# A minibinder and its target, one variant at a time

Our target is a fumarylacetoacetase-like C-terminal domain-containing protein from Ramlibacter.

Target sequence: MKTVVGCLLNFRSAWEAAEPAMHLAPHFKPPRNPVLYLKPANTWRSSGEDIVLPAGVDEVEVGATLGVVLGRSCARVREADALAFIAGFRTVNDVTVPHATILRPPIKQKCRDSFCPMGPVVPTSQVGSPDRLALRAYLNGELRLSEDTGNLIRPVARLLAEVTDFMTLEAGDVLLVGVPAGLPRARAGDRVAVEIDGVGRVENTIRSEGGTP

Starting minibinder: MTDKQFEEFKASLRAEFGDGLTEEEENGFADYHDRAYDEDPDSNRAFNAVQFIFTQADELVASK

Modelled complex:
């Protein structure tokens, strides 16, 4: 069994958008360490499979992110050693129901069936630096977001070190680096794609959990 | 937390839950947050306390 875990607010744009409110009530203090979320196995899809919106969900964010695929057991990995633990990378769509606050863990927003499409794994040897990868999101063929992993607060190696300081990740586990601010919003009938230079593209059509029972 | 922050925290609970929490419940949640706020400046403890409190308050309000 594999685990997919991601880090909230790890792009500078996402942090900058959220941080001012975190200095106010009710938080008063922003988090000092990675805040993680899960993409359980029920969420996983391949390119070409449908993203299915459940009843009551009209709109989702296209969660453009990089997935770091681990090649061996990672416990208390030092930042300087981290890249040697990585088997490869994959393009990921962290599909999320839009939500205004982080007062609660985003379980209902992120853990819905089909909410984690993932592209194929590209071996580390075929990817340049994971910290300088252009990342794009498309809605119906139109480019709606451009970003770069150079804008991560915690670059890949540091993120792996910080996460494995308290939890072991295993071979085949995937660590999502986070999503930027300004994600496109998509609805049933839309075609969405996430693309990362050197890593690939994942593309899916969104539909409603349709119909009469 | 300062006295002002304590009252602002309680105001955030009222904004989210309306009349669903009693003053005693609000004080208890604010006291929990205040302790987490002061215990470890280099951890996520204060941030995690907010998520815990709002989740617990959801369940408490639903039980009434």
């Amino acid at each position: 069994m594999k685990t997919v875990v991601g880090c909230l607010l790890n792009f500078r744009s996402a942090w900058e958008a959220a941080e001012p409110a975190m200095h106010l009530a009710p938080h008063f203090k922003p988090p000092r360490n990675p805040v993680l979320y899960l993409k359980p196995a029920n969420t996983w899809r391949s390119s070409g499979e449908d993203i299915v919106l459940p009843a009551g969900v009209d709109e989702v964010e296209v969660g453009a992110t990089l997935g770091v695929v681990l090649g061996r057991s990672c416990a208390r990995v030092r930042e300087a050693d981290a890249l040697a633990f990585i088997a490869g990378f994959r393009t990921v769509n962290d599909v999320t129901v839009p939500h205004a606050t982080i007062l609660r863990p985003p379980i209902k927003q992120k853990c819905r069936d089909s909410f984690c499409p993932m592209g194929p794994v590209v071996p580390t040897s075929q990817v340049g630096s994971p910290d300088r990868l252009a990342l794009r999101a498309y809605l119906n063929g139109e480019l709606r977001l451009s970003e770069d992993t150079g804008n991560l607060i915690r670059p890949v190696a540091r993120l792996l070190a910080e996460v494995t300081d308290f939890m072991t990740l295993e071979a085949g586990d995937v660590l999502l680096v986070g999503v930027p601010a300004g994600l496109p919003r998509a609805r049933a009938g839309d075609r969405v794609a996430v693309e990362i230079d050197g890593v690939g593209r994942v593309e899916n059509t969104i539909r409603s959990e349709g119909g009469t029972p | 937390m300062t006295d002002k922050q304590f009252e602002e925290f309680k105001a955030s609970l009222r904004a989210e839950f309306g009349d669903g929490l009693t003053e005693e419940e609000e004080n208890g949640f604010a006291d929990y947050h205040d302790r987490a706020y002061d215990e470890d400046p280099d951890s996520n403890r204060a941030f995690n306390a907010v998520q815990f409190i709002f989740t617990q308050a959801d369940e408490l309000v639903a039980s009434k």

Every structure and every verdict on binding here comes from prediction, not measurement.

## The target's R32 loop and the patch beside it

We begin with D42→N. In a binder loop, D42 forms a salt bridge with target R32 and a backbone hydrogen bond to target N33. The variant is predicted to associate about as readily as the start, which remains our working design. Asparagine keeps the backbone bond and gives up the salt bridge, so that charge pair seems to add little.

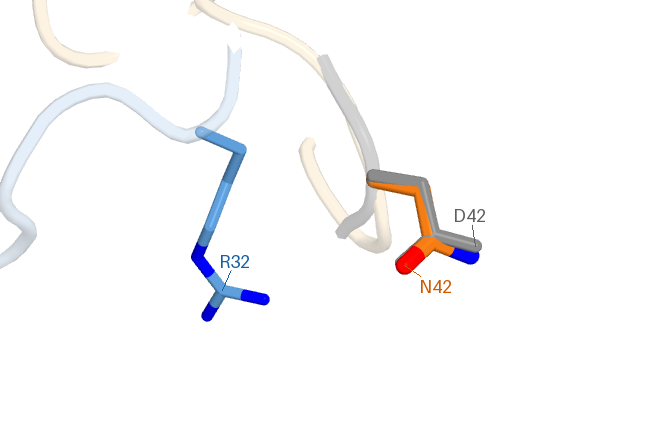
D42→N beside target R32, with the old side chain gray, the new one orange and the target blue. Throughout, dashed lines are the polar contacts of just the one model drawn; only those that persist from model to model count as bonds in the text.

Next is F47→L, in helix 3, where the ring nestles among target M22, H27, P31 and V35. With this change, the modelled interaction is weaker than the working design's. Leucine retains P31 and V35 and reaches target I102, but lets go of M22 and H27. It is probably too small to span this largely nonpolar patch.

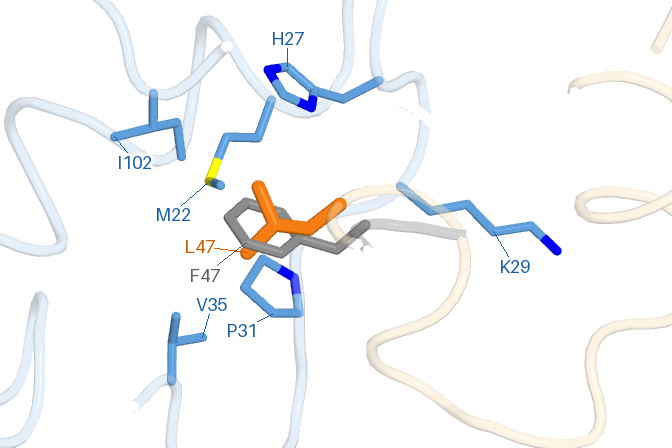
F47→L among target M22, H27, K29, P31, V35 and I102.

Now take N44→F. This binder loop residue rests against target P31 and N33 and hydrogen-bonds to the target backbone at R32, N33 and P34. The prediction flags a large loss of affinity. Phenylalanine only grazes N33, and new contacts with target F28 and K29 elsewhere do not compensate. The likely reason is that exposed backbone needs polar partners, which an amide supplies and a phenyl ring cannot.

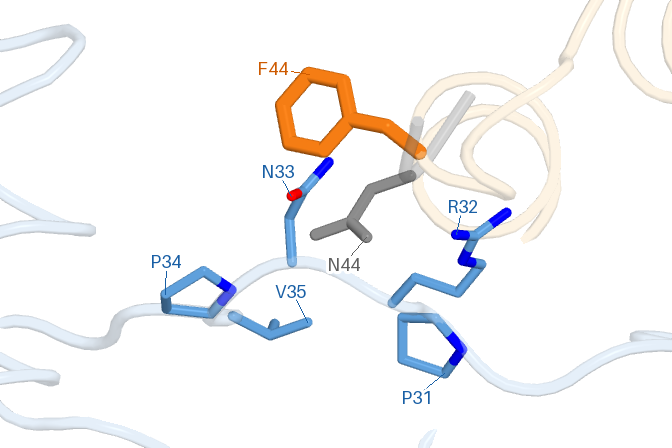
N44→F beside the target stretch from P31 to V35.

In the same binder loop comes P41→D, where proline makes a backbone hydrogen bond to target R32. Following this change, the complex is predicted to be more stable, and the variant becomes the working design. Yet D41 has no persistent target contact here, so the contacts don't explain the gain. A more flexible loop, or negative charge near target K29 and R32, might help.

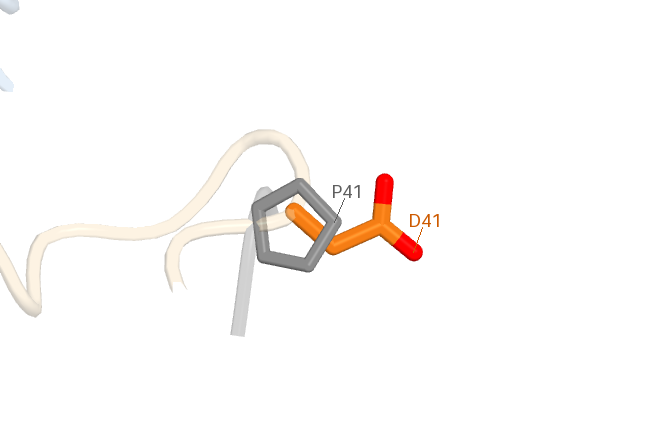
P41→D, with no target residue close enough to be drawn.

## Around target R104, P26 and F28

Consider a pair, E16→Q/A46→R. In helix 1, E16 forms a salt bridge with target R104, while A46 in helix 3 lies against target K29. Together the changes leave a much weaker predicted binder. Q16 touches target L103 and hydrogen-bonds to R104, and R46 still meets K29. Binder Y37 stops leaning on K29, and binder D42 loses its salt bridge. Removing an acid and adding a base beside positive target residues may both cost something, but we cannot separate them.

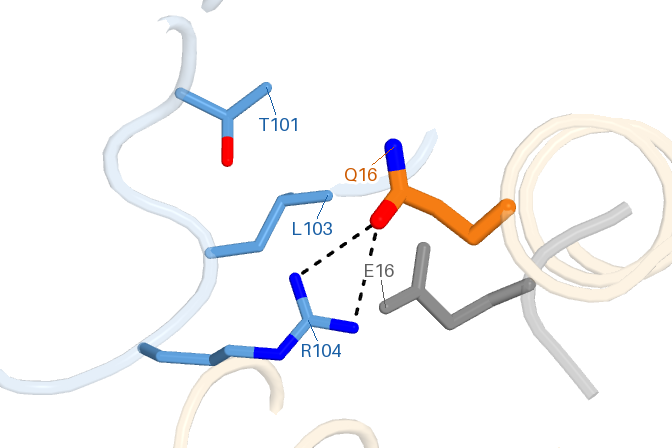
E16→Q near target T101, L103 and R104.

V50→S/F54→L changes helix 3, where V50 contacts target P26 and H27, and F54 contacts target P26 and L103. Placed in the working design, the pair shifts predicted binding sharply for the worse. Serine keeps its neighbours and even hydrogen-bonds to H27, while leucine leaves P26 and sits against target L103 and R104. Binder S12 and H33 lose their packing too. Apparently a new hydrogen bond cannot repay the lost nonpolar cover.

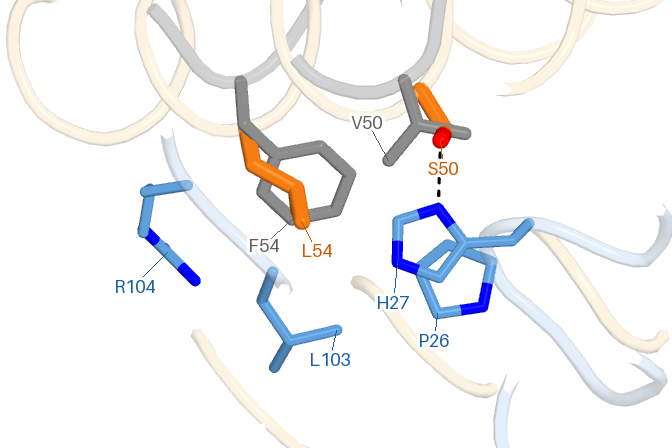
V50→S/F54→L with target P26, H27, L103 and R104.

What about F17→L? This helix 1 residue only brushes target R104. The variant is predicted to associate less readily than the working design. Leucine has no lasting target contact, although binder E16 now leans on target L103 and R104. The contacts explain little here; perhaps the larger ring helps hold the binder's helices in position.

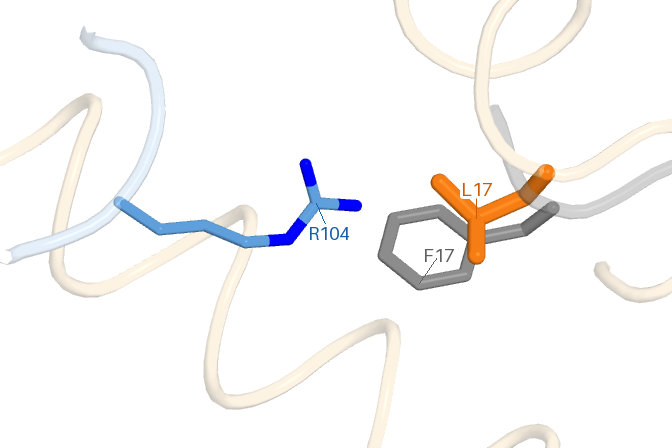
F17→L near target R104.

We turn to H33→F in helix 2. In the working design, histidine lies against target F28 and hydrogen-bonds to the backbone of target P26. Carrying phenylalanine, the binder forms a stronger predicted interaction, and we take this change forward. F33 keeps the F28 contact without the hydrogen bond, binder V50 reaches target L103, and the D42 salt bridge drops out. A less polar ring plausibly makes a better partner for F28.

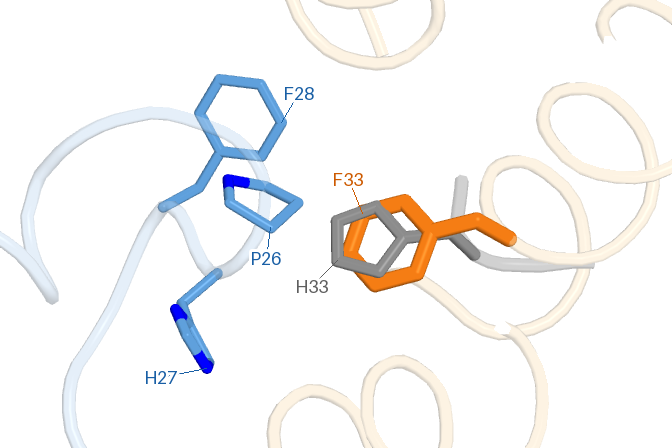
H33→F with target P26, H27 and F28.

## The binder's periphery and the face toward target F28

F6→R/R45→A changes positions in helices 1 and 3, neither in regular contact with the target. The prediction signals essentially no change in affinity, so the working design stands. The new residues make no regular contact either, which probably explains the tolerance, though opposing effects could cancel.

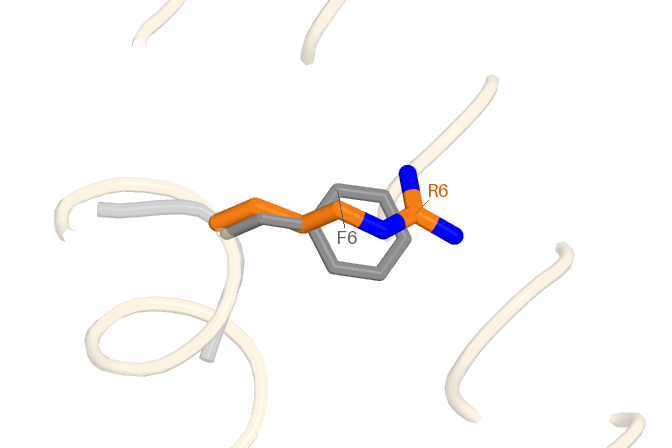
F6→R, with no target residue near enough to show.

Now D34→E/R45→A pairs that same alanine with a longer acid in helix 2. Neither old residue holds a target contact. After these changes, the modelled complex is more stable, and both enter the working design. Neither new residue engages the target, but contacts around target K29 rearrange: backbone hydrogen bonds from binder Y37 and D40 replace those from D38 and D41, and D40 also settles against it. Binder F9 leaves target F28. The benefit looks indirect, and without either change tested alone, the credit goes to the pair.

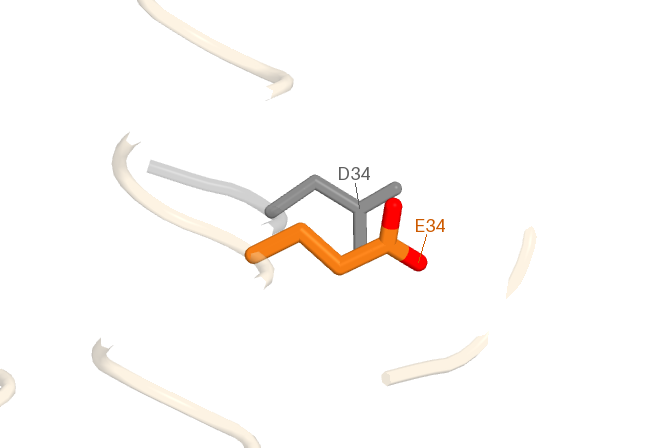
D34→E, with no target residue within drawing range.

Our next variant is Y37→L/N44→F. Y37, in helix 2, contacts target F28 and K29, with a backbone hydrogen bond to the latter, and N44 bonds to the target backbone from R32 to P34. The pair leaves a far weaker binder in the prediction. Neither replacement maintains a target contact, and binder D40 and D42 lose their links to K29 and R32. N44→F was already very costly alone, so we cannot tell what the leucine adds.

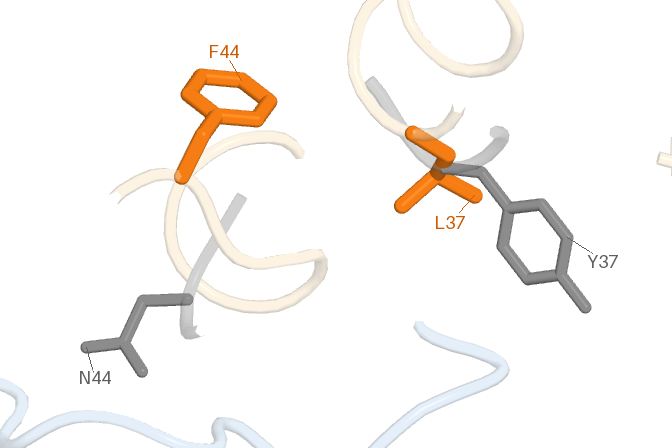
Y37→L/N44→F, with the old binder laid onto the new pose and no target residue close enough to draw.

Q5→D changes a helix 1 residue that rests on target F28. Put into the working design, it leaves predicted binding about where it was and is not kept. Aspartate still touches F28, and binder F9 joins it. This contact evidently doesn't depend on glutamine's length or neutrality.

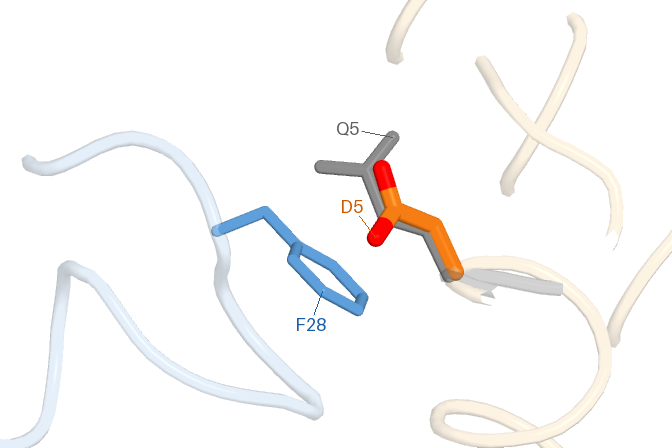
Q5→D beside target F28.

Then we have F33→Y/S43→D. F33 sits against target F28, and S43, in the binder loop, shares a backbone-to-backbone hydrogen bond with target R32. This variant is expected to associate less readily than the working design. Tyrosine keeps F28 and adds a hydrogen bond to the backbone of target H27. Aspartate loses the R32 bond and merely skims target N33, while binder D40 loses its backbone bond to K29. A disturbed loop could be responsible, but so could the more polar ring.

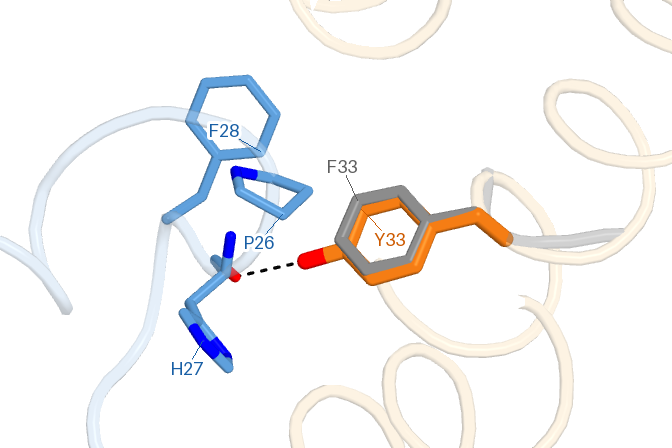
F33→Y with target P26, H27 and F28.

F33→T/V50→F removes a ring next to target F28 and adds one where valine meets target P26, H27 and L103. With both changes, the computed interaction is far weaker than the working design's. The prediction cannot place the binder reliably, so we have no new contacts to read. Threonine may cover F28 poorly, and phenylalanine may crowd a space suited to valine.

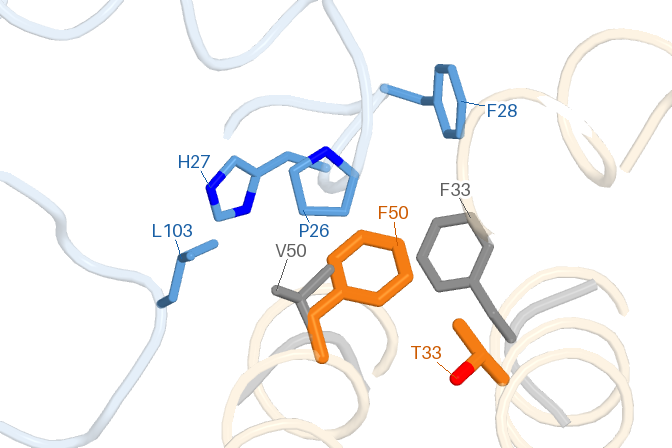
F33→T/V50→F with target P26, H27, F28 and L103.

## The target's arginines and its I102–P105 loop

E16→D/S43→D shortens the acid paired with target R104 and replaces the serine whose backbone bonds to target R32. The prediction points to a loss of affinity. D16 keeps its salt bridge, while D43 gains one to R32 and a hydrogen bond to target N33. However, the backbone bond at position 43 disappears, binder D42 loses its bridge, and binder D40 trades its backbone bond and packing with target K29 for a salt bridge. Both variants containing S43→D lose the same backbone bonds, which suggests these matter, although neither isolates the change.

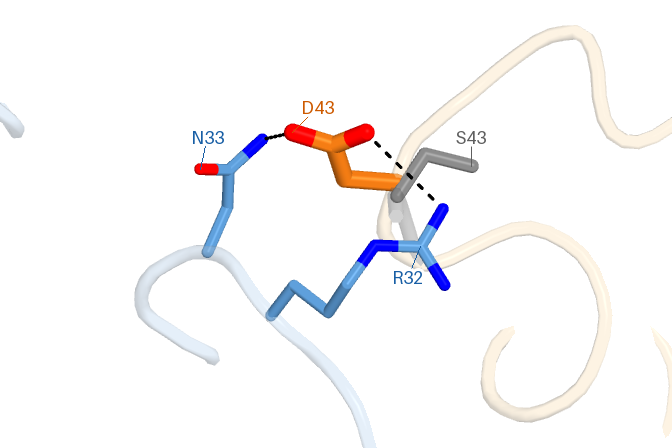
S43→D beside target R32 and N33.

Now consider Q51→K in helix 3. Glutamine hydrogen-bonds to the target backbone at I102 and R104 and lies against R104 and P105. In the working design, this change moves predicted binding strongly in the unfavorable direction. Lysine preserves the packing but loses the hydrogen bonds, and binder D40, D42 and S43 lose contacts too. An amide both donates and accepts hydrogen bonds, whereas lysine only donates, and its charge may be unwelcome beside R104.

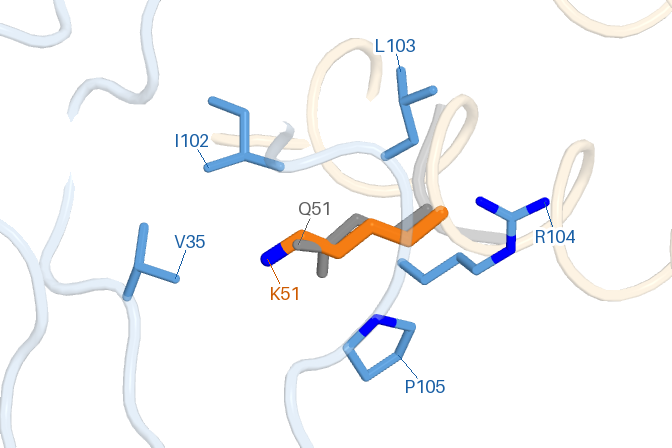
Q51→K with target V35, I102, L103, R104 and P105.

F47→W/Q51→Y enlarges two helix 3 residues. F47 currently contacts target M22, H27, P31, V35 and I102, and Q51 bonds to the target backbone at I102 and R104. These changes leave a much weaker predicted binder. No trustworthy bound arrangement emerges, so we can only infer that the larger rings crowd the site, that the amide is missed, or both.

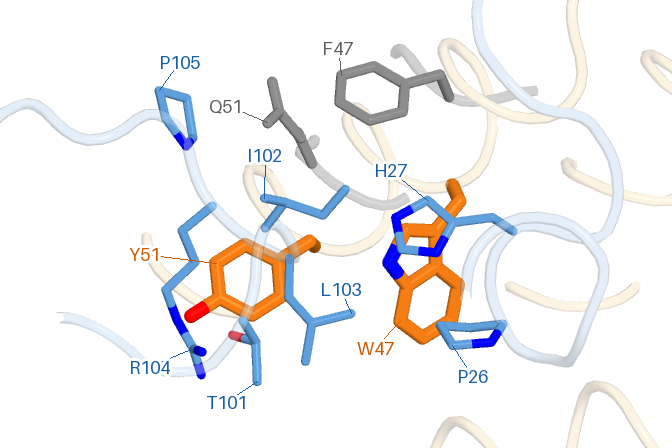
F47→W/Q51→Y laid onto the earlier design's pose, with target P26, H27 and T101 through P105.

## The interface as a whole

The best design overall carries H33→F/D34→E/P41→D/R45→A. It is predicted to bind far better than the start, with a confidently modelled interface.

Final sequence: MTDKQFEEFKASLRAEFGDGLTEEEENGFADYFERAYDEDDDSNAAFNAVQFIFTQADELVASK

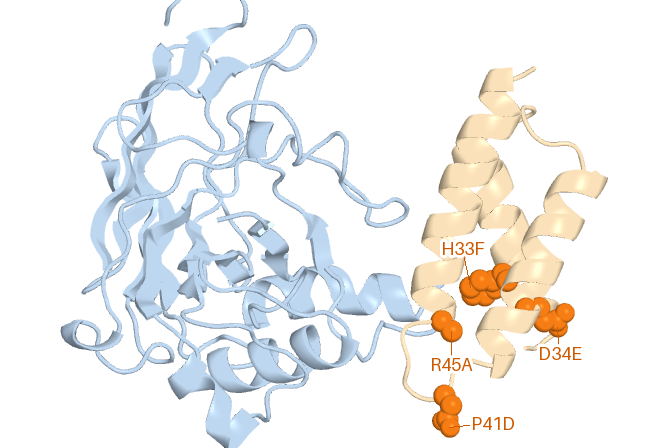
The final complex, with the target pale blue, the binder pale orange and the side chains that differ from the start as orange spheres.

So what does this target want? First, the predictions favor amides that meet its exposed backbone: binder N44 for target R32 to P34, and binder Q51 for target I102 and R104. The single replacement tried at each is very costly.

Second, they favor well-fitted nonpolar cover. Binder F47 does better than leucine across the patch around target P31 and V35, and binder F33 does better than histidine against target F28. Binder V50 and F54 cover target P26 and L103, and binder Y37 covers target F28 and K29, though their evidence comes only from paired changes.

Third, they favor an acidic surround, with binder E16 and D58 facing target R104, and a binder loop whose backbone bonds to target K29 and R32 through D40 and S43. Individual salt bridges need not be essential, as D42→N suggests. Positions with little direct contact also deserve attention, since the predictions prefer binder F17, D41, and E34 together with A45.

They argue against replacing those amides with rings or a positive charge, shrinking the aromatic cover, crowding helix 3, and trading the loop's backbone bonds for extra charge pairs.